Substitutions in a minibinder against a Roadblock/LAMTOR2 domain protein

The target is a Roadblock/LAMTOR2 domain-containing protein from Actinomycetes.

Target sequence: MASDDDSELIAVMRALREQVVGVTDVAVATRDGLLIAADSGEEVDLDRLAALAAATLGLASGGGAAVDRGVPGQVTLEYSSGYLAVRPVGSTALMVVLGDRGMDLAGFRAHAQAAVEGLGTLLAAEKVHAHTDI

Starting binder sequence: SKYRKEFEEGRADMKAAPDDPDSMIKVLEKLAAKLENIELDAKAVKLPDGKTDVILKVTNKKTGRVESVTLNADDPSFRKSFFANFKLFVLNLQ

Predicted structure:
Amino acid sequence: MASDDDSELIAVMRALREQVVGVTDVAVATRDGLLIAADSGEEVDLDRLAALAAATLGLASGGGAAVDRGVPGQVTLEYSSGYLAVRPVGSTALMVVLGDRGMDLAGFRAHAQAAVEGLGTLLAAEKVHAHTDI
Amino acid sequence: SKYRKEFEEGRADMKAAPDDPDSMIKVLEKLAAKLENIELDAKAVKLPDGKTDVILKVTNKKTGRVESVTLNADDPSFRKSFFANFKLFVLNLQ
Repeated sequence: MASDDDSELIAVMRALREQVVGVTDVAVATRDGLLIAADSGEEVDLDRLAALAAATLGLASGGGAAVDRGVPGQVTLEYSSGYLAVRPVGSTALMVVLGDRGMDLAGFRAHAQAAVEGLGTLLAAEKVHAHTDI
Repeated sequence: SKYRKEFEEGRADMKAAPDDPDSMIKVLEKLAAKLENIELDAKAVKLPDGKTDVILKVTNKKTGRVESVTLNADDPSFRKSFFANFKLFVLNLQ
């Protein structure tokens, strides 16, 4: 990790995972599917999760445009054993979470925006200092 | 993880590519050539209403497994979505 910003990214994600019942893994990635950082279990295939989240958000973006409802605020996929949720982080990144069947979706909605804003601020600061393209 | 450098290089190439589907398809063709047992079949299809779809098909040549999606190339998110779907398909086919 090249800076304190990566540690701060993990702290924001950990706080969300701890605040919301049933959230088990949190990651931040680029909109084209490149993993940036995560607070997750070692068994999670983070590269695949990042690619899946980006592909899912891309479909949702096209869908919103096609039905004239704007840009995605959140995509939630409900599976038989849990949830996958994706939120935009600024224009260049995304946050993805995995939750178990008991995930508190209302609690996620209540806390996710602060997490997204925190991640966005940290990533913007890193981009300005490092002049890197996320 | 497998192919990390290849995907990072491909992402940079995709960002630098001209803003047309054929140029972006060429980026993925170059990337796919660096990956074991991956066959890429991507095609831009102009629709009667003037819009353009891109059909992305990825095959694992060893197993015969196929992943496929059709994307709207006129979507502002297309460039990033096209790359993300390719990466997802490659990883799913491993």

All structures and effects on binding described here are computed, not measured.

The first design carries S81N, in helix 3 of the binder, and its predicted affinity is far lower than that of the start. Ser81 only grazes target Gly58, and the variant cannot be placed reliably on the target. So light a contact does not explain the loss. The starting sequence remains the current lead.

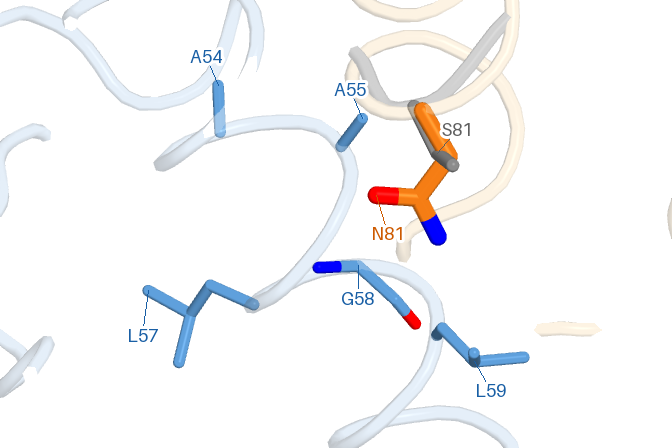
S81N overlaid on the earlier pose near target Gly58, with the old side chain gray, the new one orange and target residues blue. Only one of the repeated predictions is pictured each time, with dashes for its possible hydrogen bonds; the description keeps to bonds found in a majority of the models.

Combining E8A, K80F, S81K and L88D sends computed binding sharply down and leaves the binding mode uncertain. In the lead, Glu8 of helix 1 rests against target Leu34, while in helix 3 Lys80 meets target Arg31 and Asp32, and Leu88 covers target Ala51 and Leu52. Putting a charged aspartate on that nonpolar pair is plausibly costly, but the four effects cannot be separated.

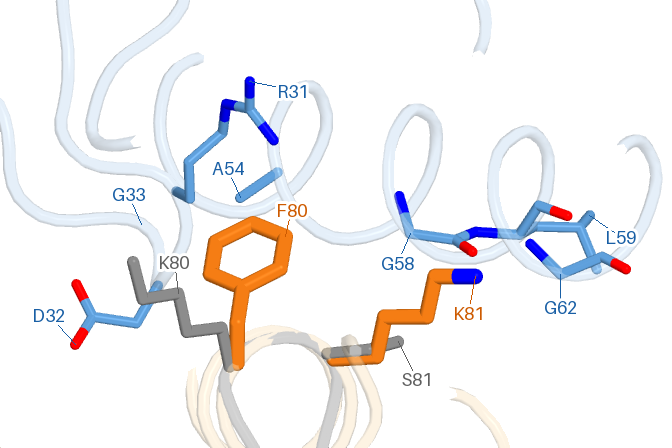
K80F and S81K overlaid on the earlier pose near target Arg31, Asp32 and Gly58.

With E8R alone, predicted affinity is much lower. The substitution reverses the charge beside target Leu34, and no dependable complex emerges. Contact with an uncharged leucine offers no clear reason for this.

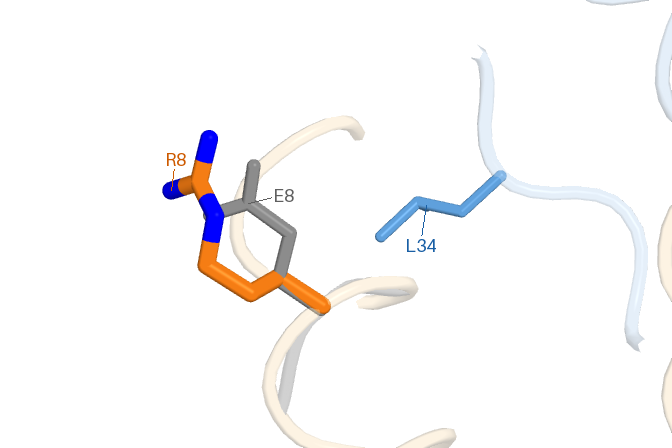
E8R overlaid on the earlier pose beside target Leu34.

L91S, in helix 3, takes computed binding far down. Leu91 lies against target Asp47 and Arg48, whose side chains have carbon atoms to pack against as well as charged tips. The variant has no reliable pose, but a small, polar serine probably gives up that packing.

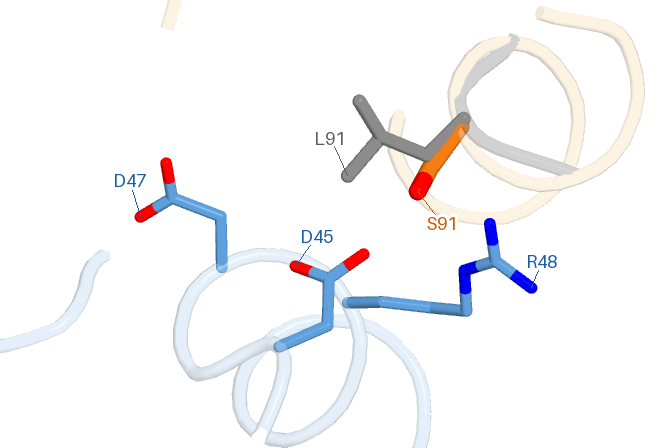
L91S overlaid on the earlier pose near target Asp47 and Arg48.

L91F also gives far lower predicted affinity and an uncertain pose. Phenylalanine is nonpolar like leucine, but larger and more rigid. Taken with the serine result, this suggests that the space beside target Asp47 and Arg48 selects for size and shape.

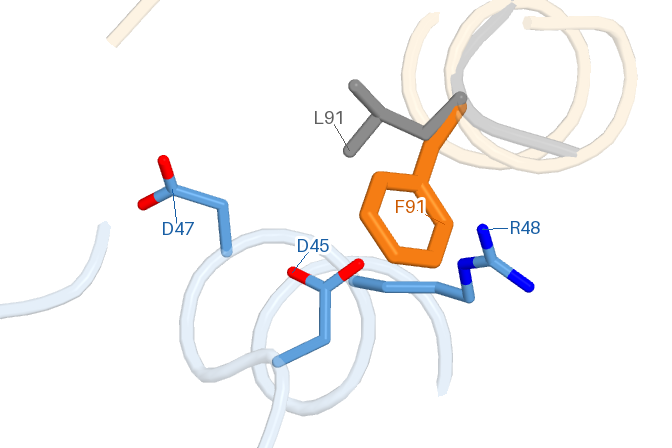
L91F overlaid on the earlier pose near target Asp47 and Arg48.

The next design carries A84Q, and computed binding falls steeply. Ala84, in helix 3, sits against target Asp32 and Ala54. Glutamine yields no trustworthy complex, perhaps because the helix approaches too closely here to accommodate much more than a methyl group.

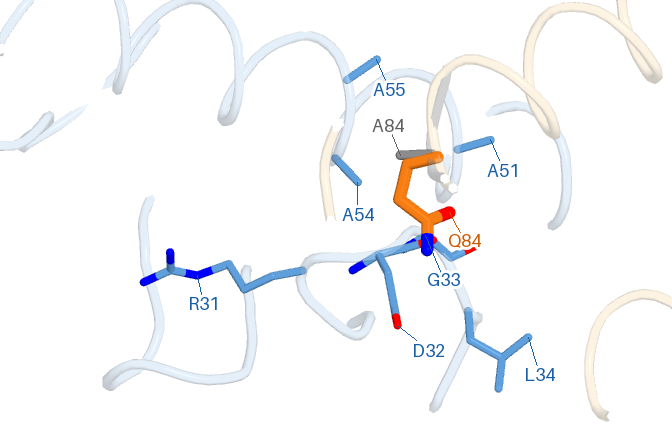
A84Q overlaid on the earlier pose near target Asp32 and Ala54.

For A84L, predicted affinity is again far lower, and the pose is unresolved. Leucine lacks the polar amide of glutamine, so bulk is the likelier shared problem next to target Asp32 and Ala54.

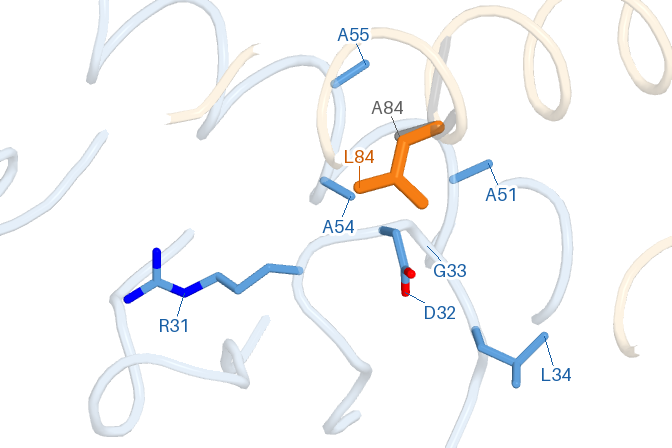
A84L overlaid on the earlier pose near target Asp32 and Ala54.

Pairing A12K with K15L in helix 1 sends computed binding far up, and this design becomes the current lead. Position 12 makes no steady target contact before or after. Lys15 forms a salt bridge with target Asp133, whereas Leu15 gives that up and only brushes target Asp32. Elsewhere, binder Arg4 gains a salt bridge to target Asp47. Helix 1 may settle more favorably once released from Asp133, although neither substitution can be credited alone.

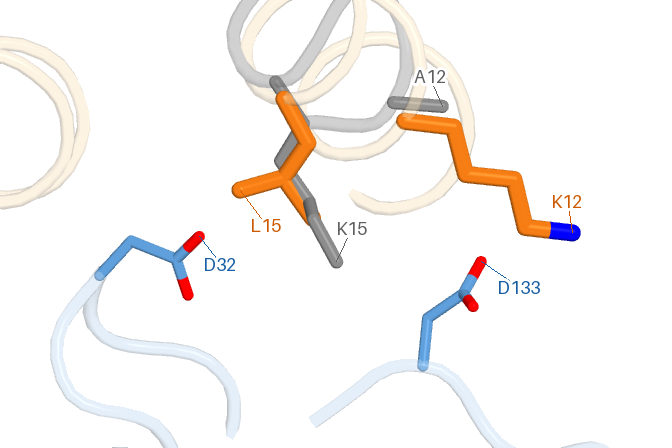
K15L and A12K with target Asp32 and Asp133.

Adding K80A makes predicted affinity higher, and it is carried forward with A12K and K15L. Ala80 touches target Arg31 and Asp32, as the lysine does. Alanine probably keeps the useful packing while removing a positive charge near the arginine, and it also favors helical structure.

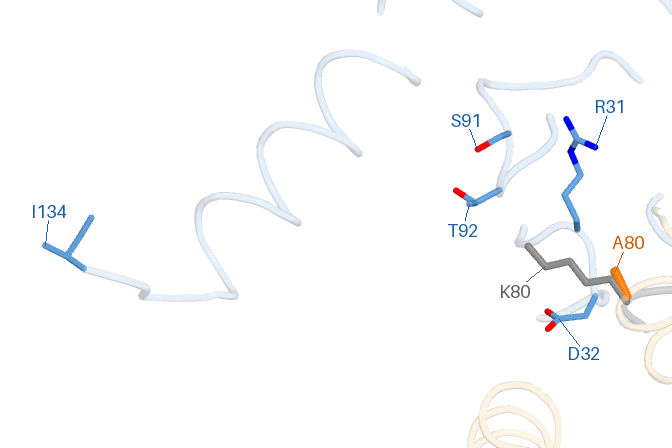
K80A beside target Arg31 and Asp32.

When R11S and K87A are made together, computed binding drops far below that of the lead. Binder Arg11 lies against target Thr30, Asp32 and Leu34 and forms a salt bridge with Asp32. Binder Lys87 hydrogen-bonds to the backbone of target Gly33, pairs with Asp47 and touches Leu34 and Ala51. The variant has no dependable pose. Its short side chains presumably cannot reach these partners, though the share of each in the loss is unknown.

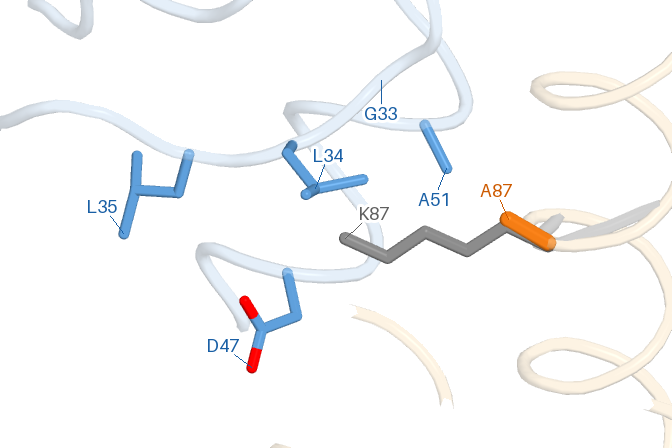
K87A overlaid on the earlier pose near target Gly33, Asp47 and Ala51.

A design with F83R, K87R, L88F and L91T has much lower predicted affinity. It replaces much of the contact face of helix 3, including Phe83 against target Asp32, the Lys87 network and both leucines, and it cannot be placed with confidence. Several close fits are probably disturbed at once, so the result says little about any single substitution, even the conservative K87R.

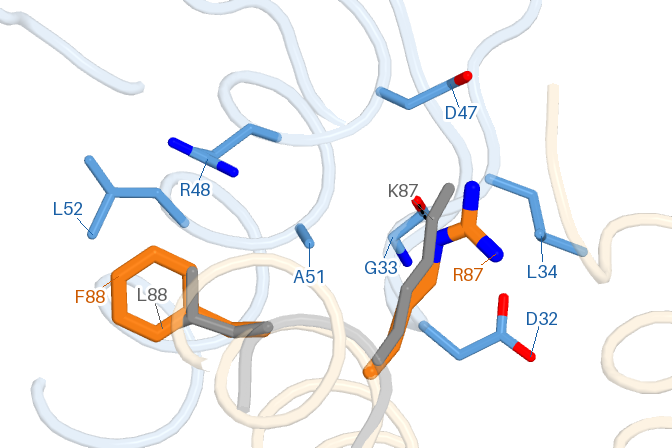
K87R and L88F with target Gly33, Asp47, Ala51 and Leu52.

With A84W, computed binding goes far down and no reliable complex is found. Tryptophan puts a large double ring where alanine meets target Asp32 and Ala54. As with glutamine and leucine, lack of room is the likely cause.

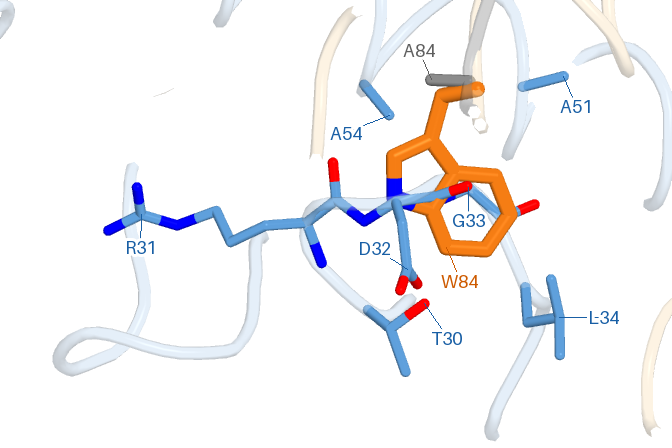
A84W overlaid on the earlier pose near target Asp32 and Ala54.

S81N is now made on the current lead, and predicted affinity is essentially unchanged, so the lead stays. Asn81 grazes target Gly58 just as serine does. Target Arg48 loses a hydrogen bond to binder Asn92 and gains one to the backbone of binder Leu91. The same substitution is very costly in the starting sequence, which shows how much an outcome can depend on the rest of the binder.

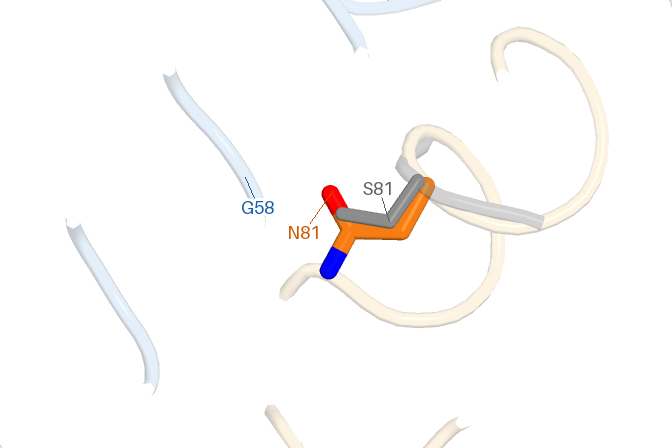
S81N beside target Gly58.

K46P, in strand 1 of the binder, leaves computed binding about the same and is not kept. Neither lysine nor proline makes steady contact with the target, which fits the lack of effect. Proline often disrupts strands, however, and this result does not establish that the fold is equally stable.

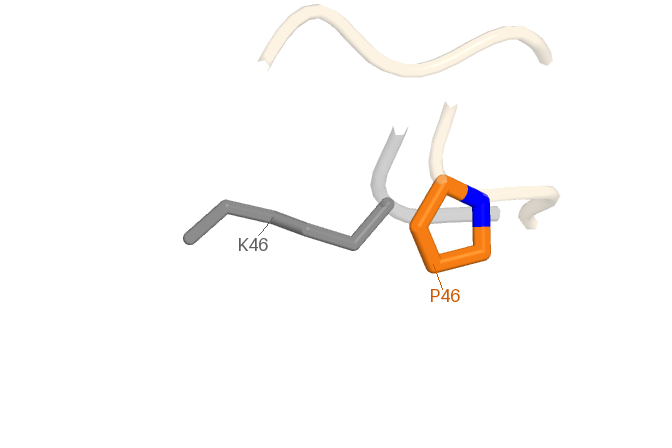
K46P, with no target residue close enough to be drawn.

The combination of E8R, A33K, S77D and S81N gives higher predicted affinity and becomes the current lead. Arg8, like glutamate in the preceding lead, only brushes target Leu34, and position 33 in helix 2 has no steady target contact either way. In a binder loop, Ser77 lightly touches target Gly58 and Ser61, whereas Asp77 forms a salt bridge with target Arg31. Binder Asn81 now hydrogen-bonds to the same arginine. Since S81N alone is neutral in the preceding lead, Asp77 may hold Arg31 where the asparagine can reach it, but no design isolates that effect. E8R, damaging in the starting sequence, is tolerated in this company.

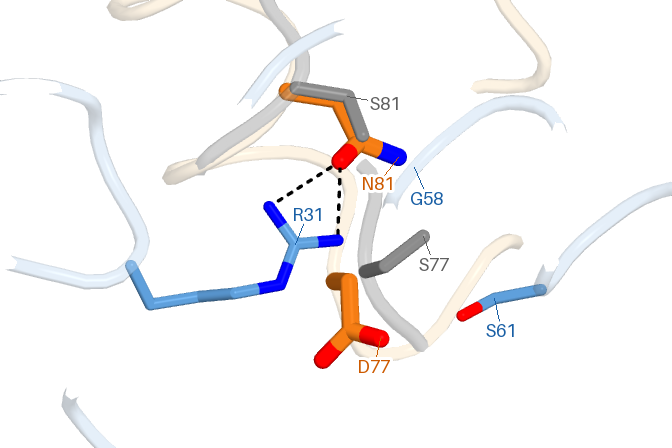
S77D and S81N with target Arg31, Gly58 and Ser61.

D75N together with A84L brings computed binding far down. In the binder loop, position 75 loses its faint contact with target Gly62. Leu84 touches target Ala51 and Ala55 as well as Asp32 and Ala54, yet binder Asp77, Ala80 and Asn81 all lose their hold on target Arg31. The larger side chain may wedge this region apart, in line with the other substitutions at position 84, although D75N could contribute. Extra contact at one position can come with greater losses nearby.

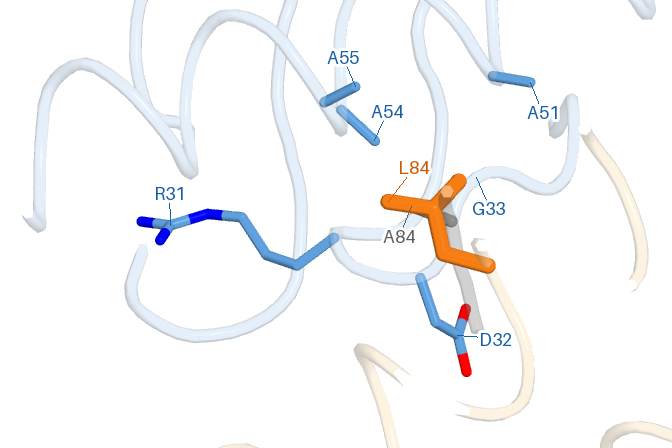
A84L among target Arg31, Asp32, Ala51, Ala54 and Ala55.

With R11H, predicted affinity is lower, and the lead is retained. His11 still touches target Asp32 and Leu34, but a hydrogen bond replaces the salt bridge to Asp32, and contact with target Thr30 disappears. Binder Arg4 also loses its packing against target Asp47. The shorter, mostly neutral histidine appears to do only part of the work of arginine.

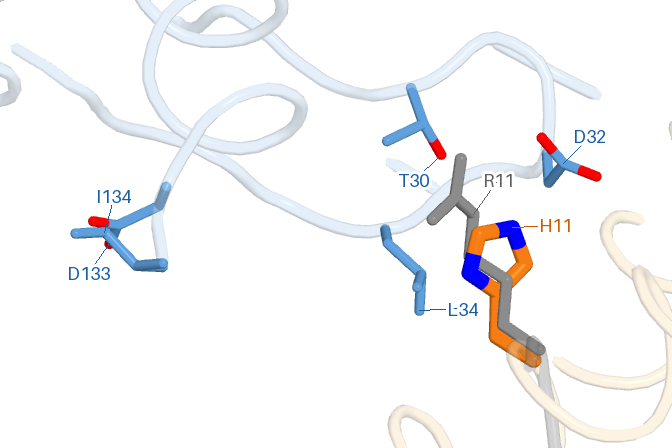
R11H with target Thr30, Asp32 and Leu34.

The best design overall carries E8R, A12K, K15L, A33K, S77D, K80A and S81N. Its predicted affinity is far higher than that of the start, and its interface is modelled with confidence.

Final binder sequence: SKYRKEFREGRKDMLAAPDDPDSMIKVLEKLAKKLENIELDAKAVKLPDGKTDVILKVTNKKTGRVESVTLNADDPDFRANFFANFKLFVLNLQ

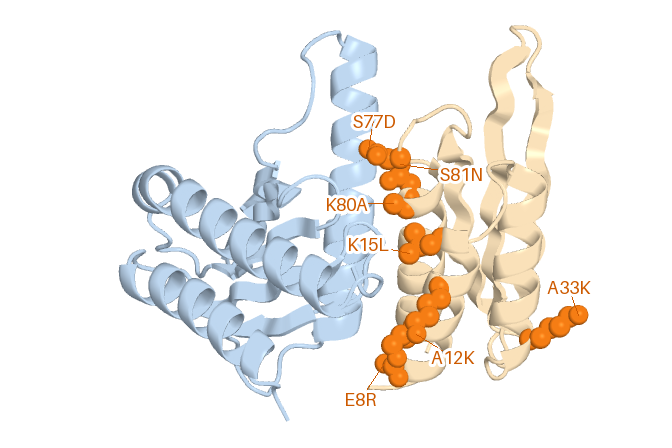
The final complex, with the target pale blue, the binder pale orange and the side chains that differ from the start as orange spheres.

The predictions favor a binder whose helix 3 fits closely against the target loop around Asp32 and the helical surface from Asp47 to Ala54. On the binder, this means alanine at positions 80 and 84, with leucine at 88 over target Ala51 and Leu52, and leucine at 91 against target Asp47 and Arg48. Binder Phe83 adds packing on target Asp32 and Leu34, though neither it nor Leu88 is tested alone.

Around this core, the predictions favor complementary charges and hydrogen bonds. Binder Arg11 pairs with target Asp32, and binder Arg4 with target Asp47. Binder Lys87 reaches the backbone of target Gly33, binder Asp77 and Asn81 engage target Arg31, and binder Asn92 bonds to target Arg48. The salt bridge to target Asp133 appears dispensable. The changes to avoid are added bulk at binder position 84, serine or phenylalanine at 91, and a shorter, neutral side chain at 11. Combined substitutions also caution against a charge at 88 or truncation of Lys87. Positions 8 and 81 depend on their setting, so substitutions there are best judged afresh whenever the lead changes.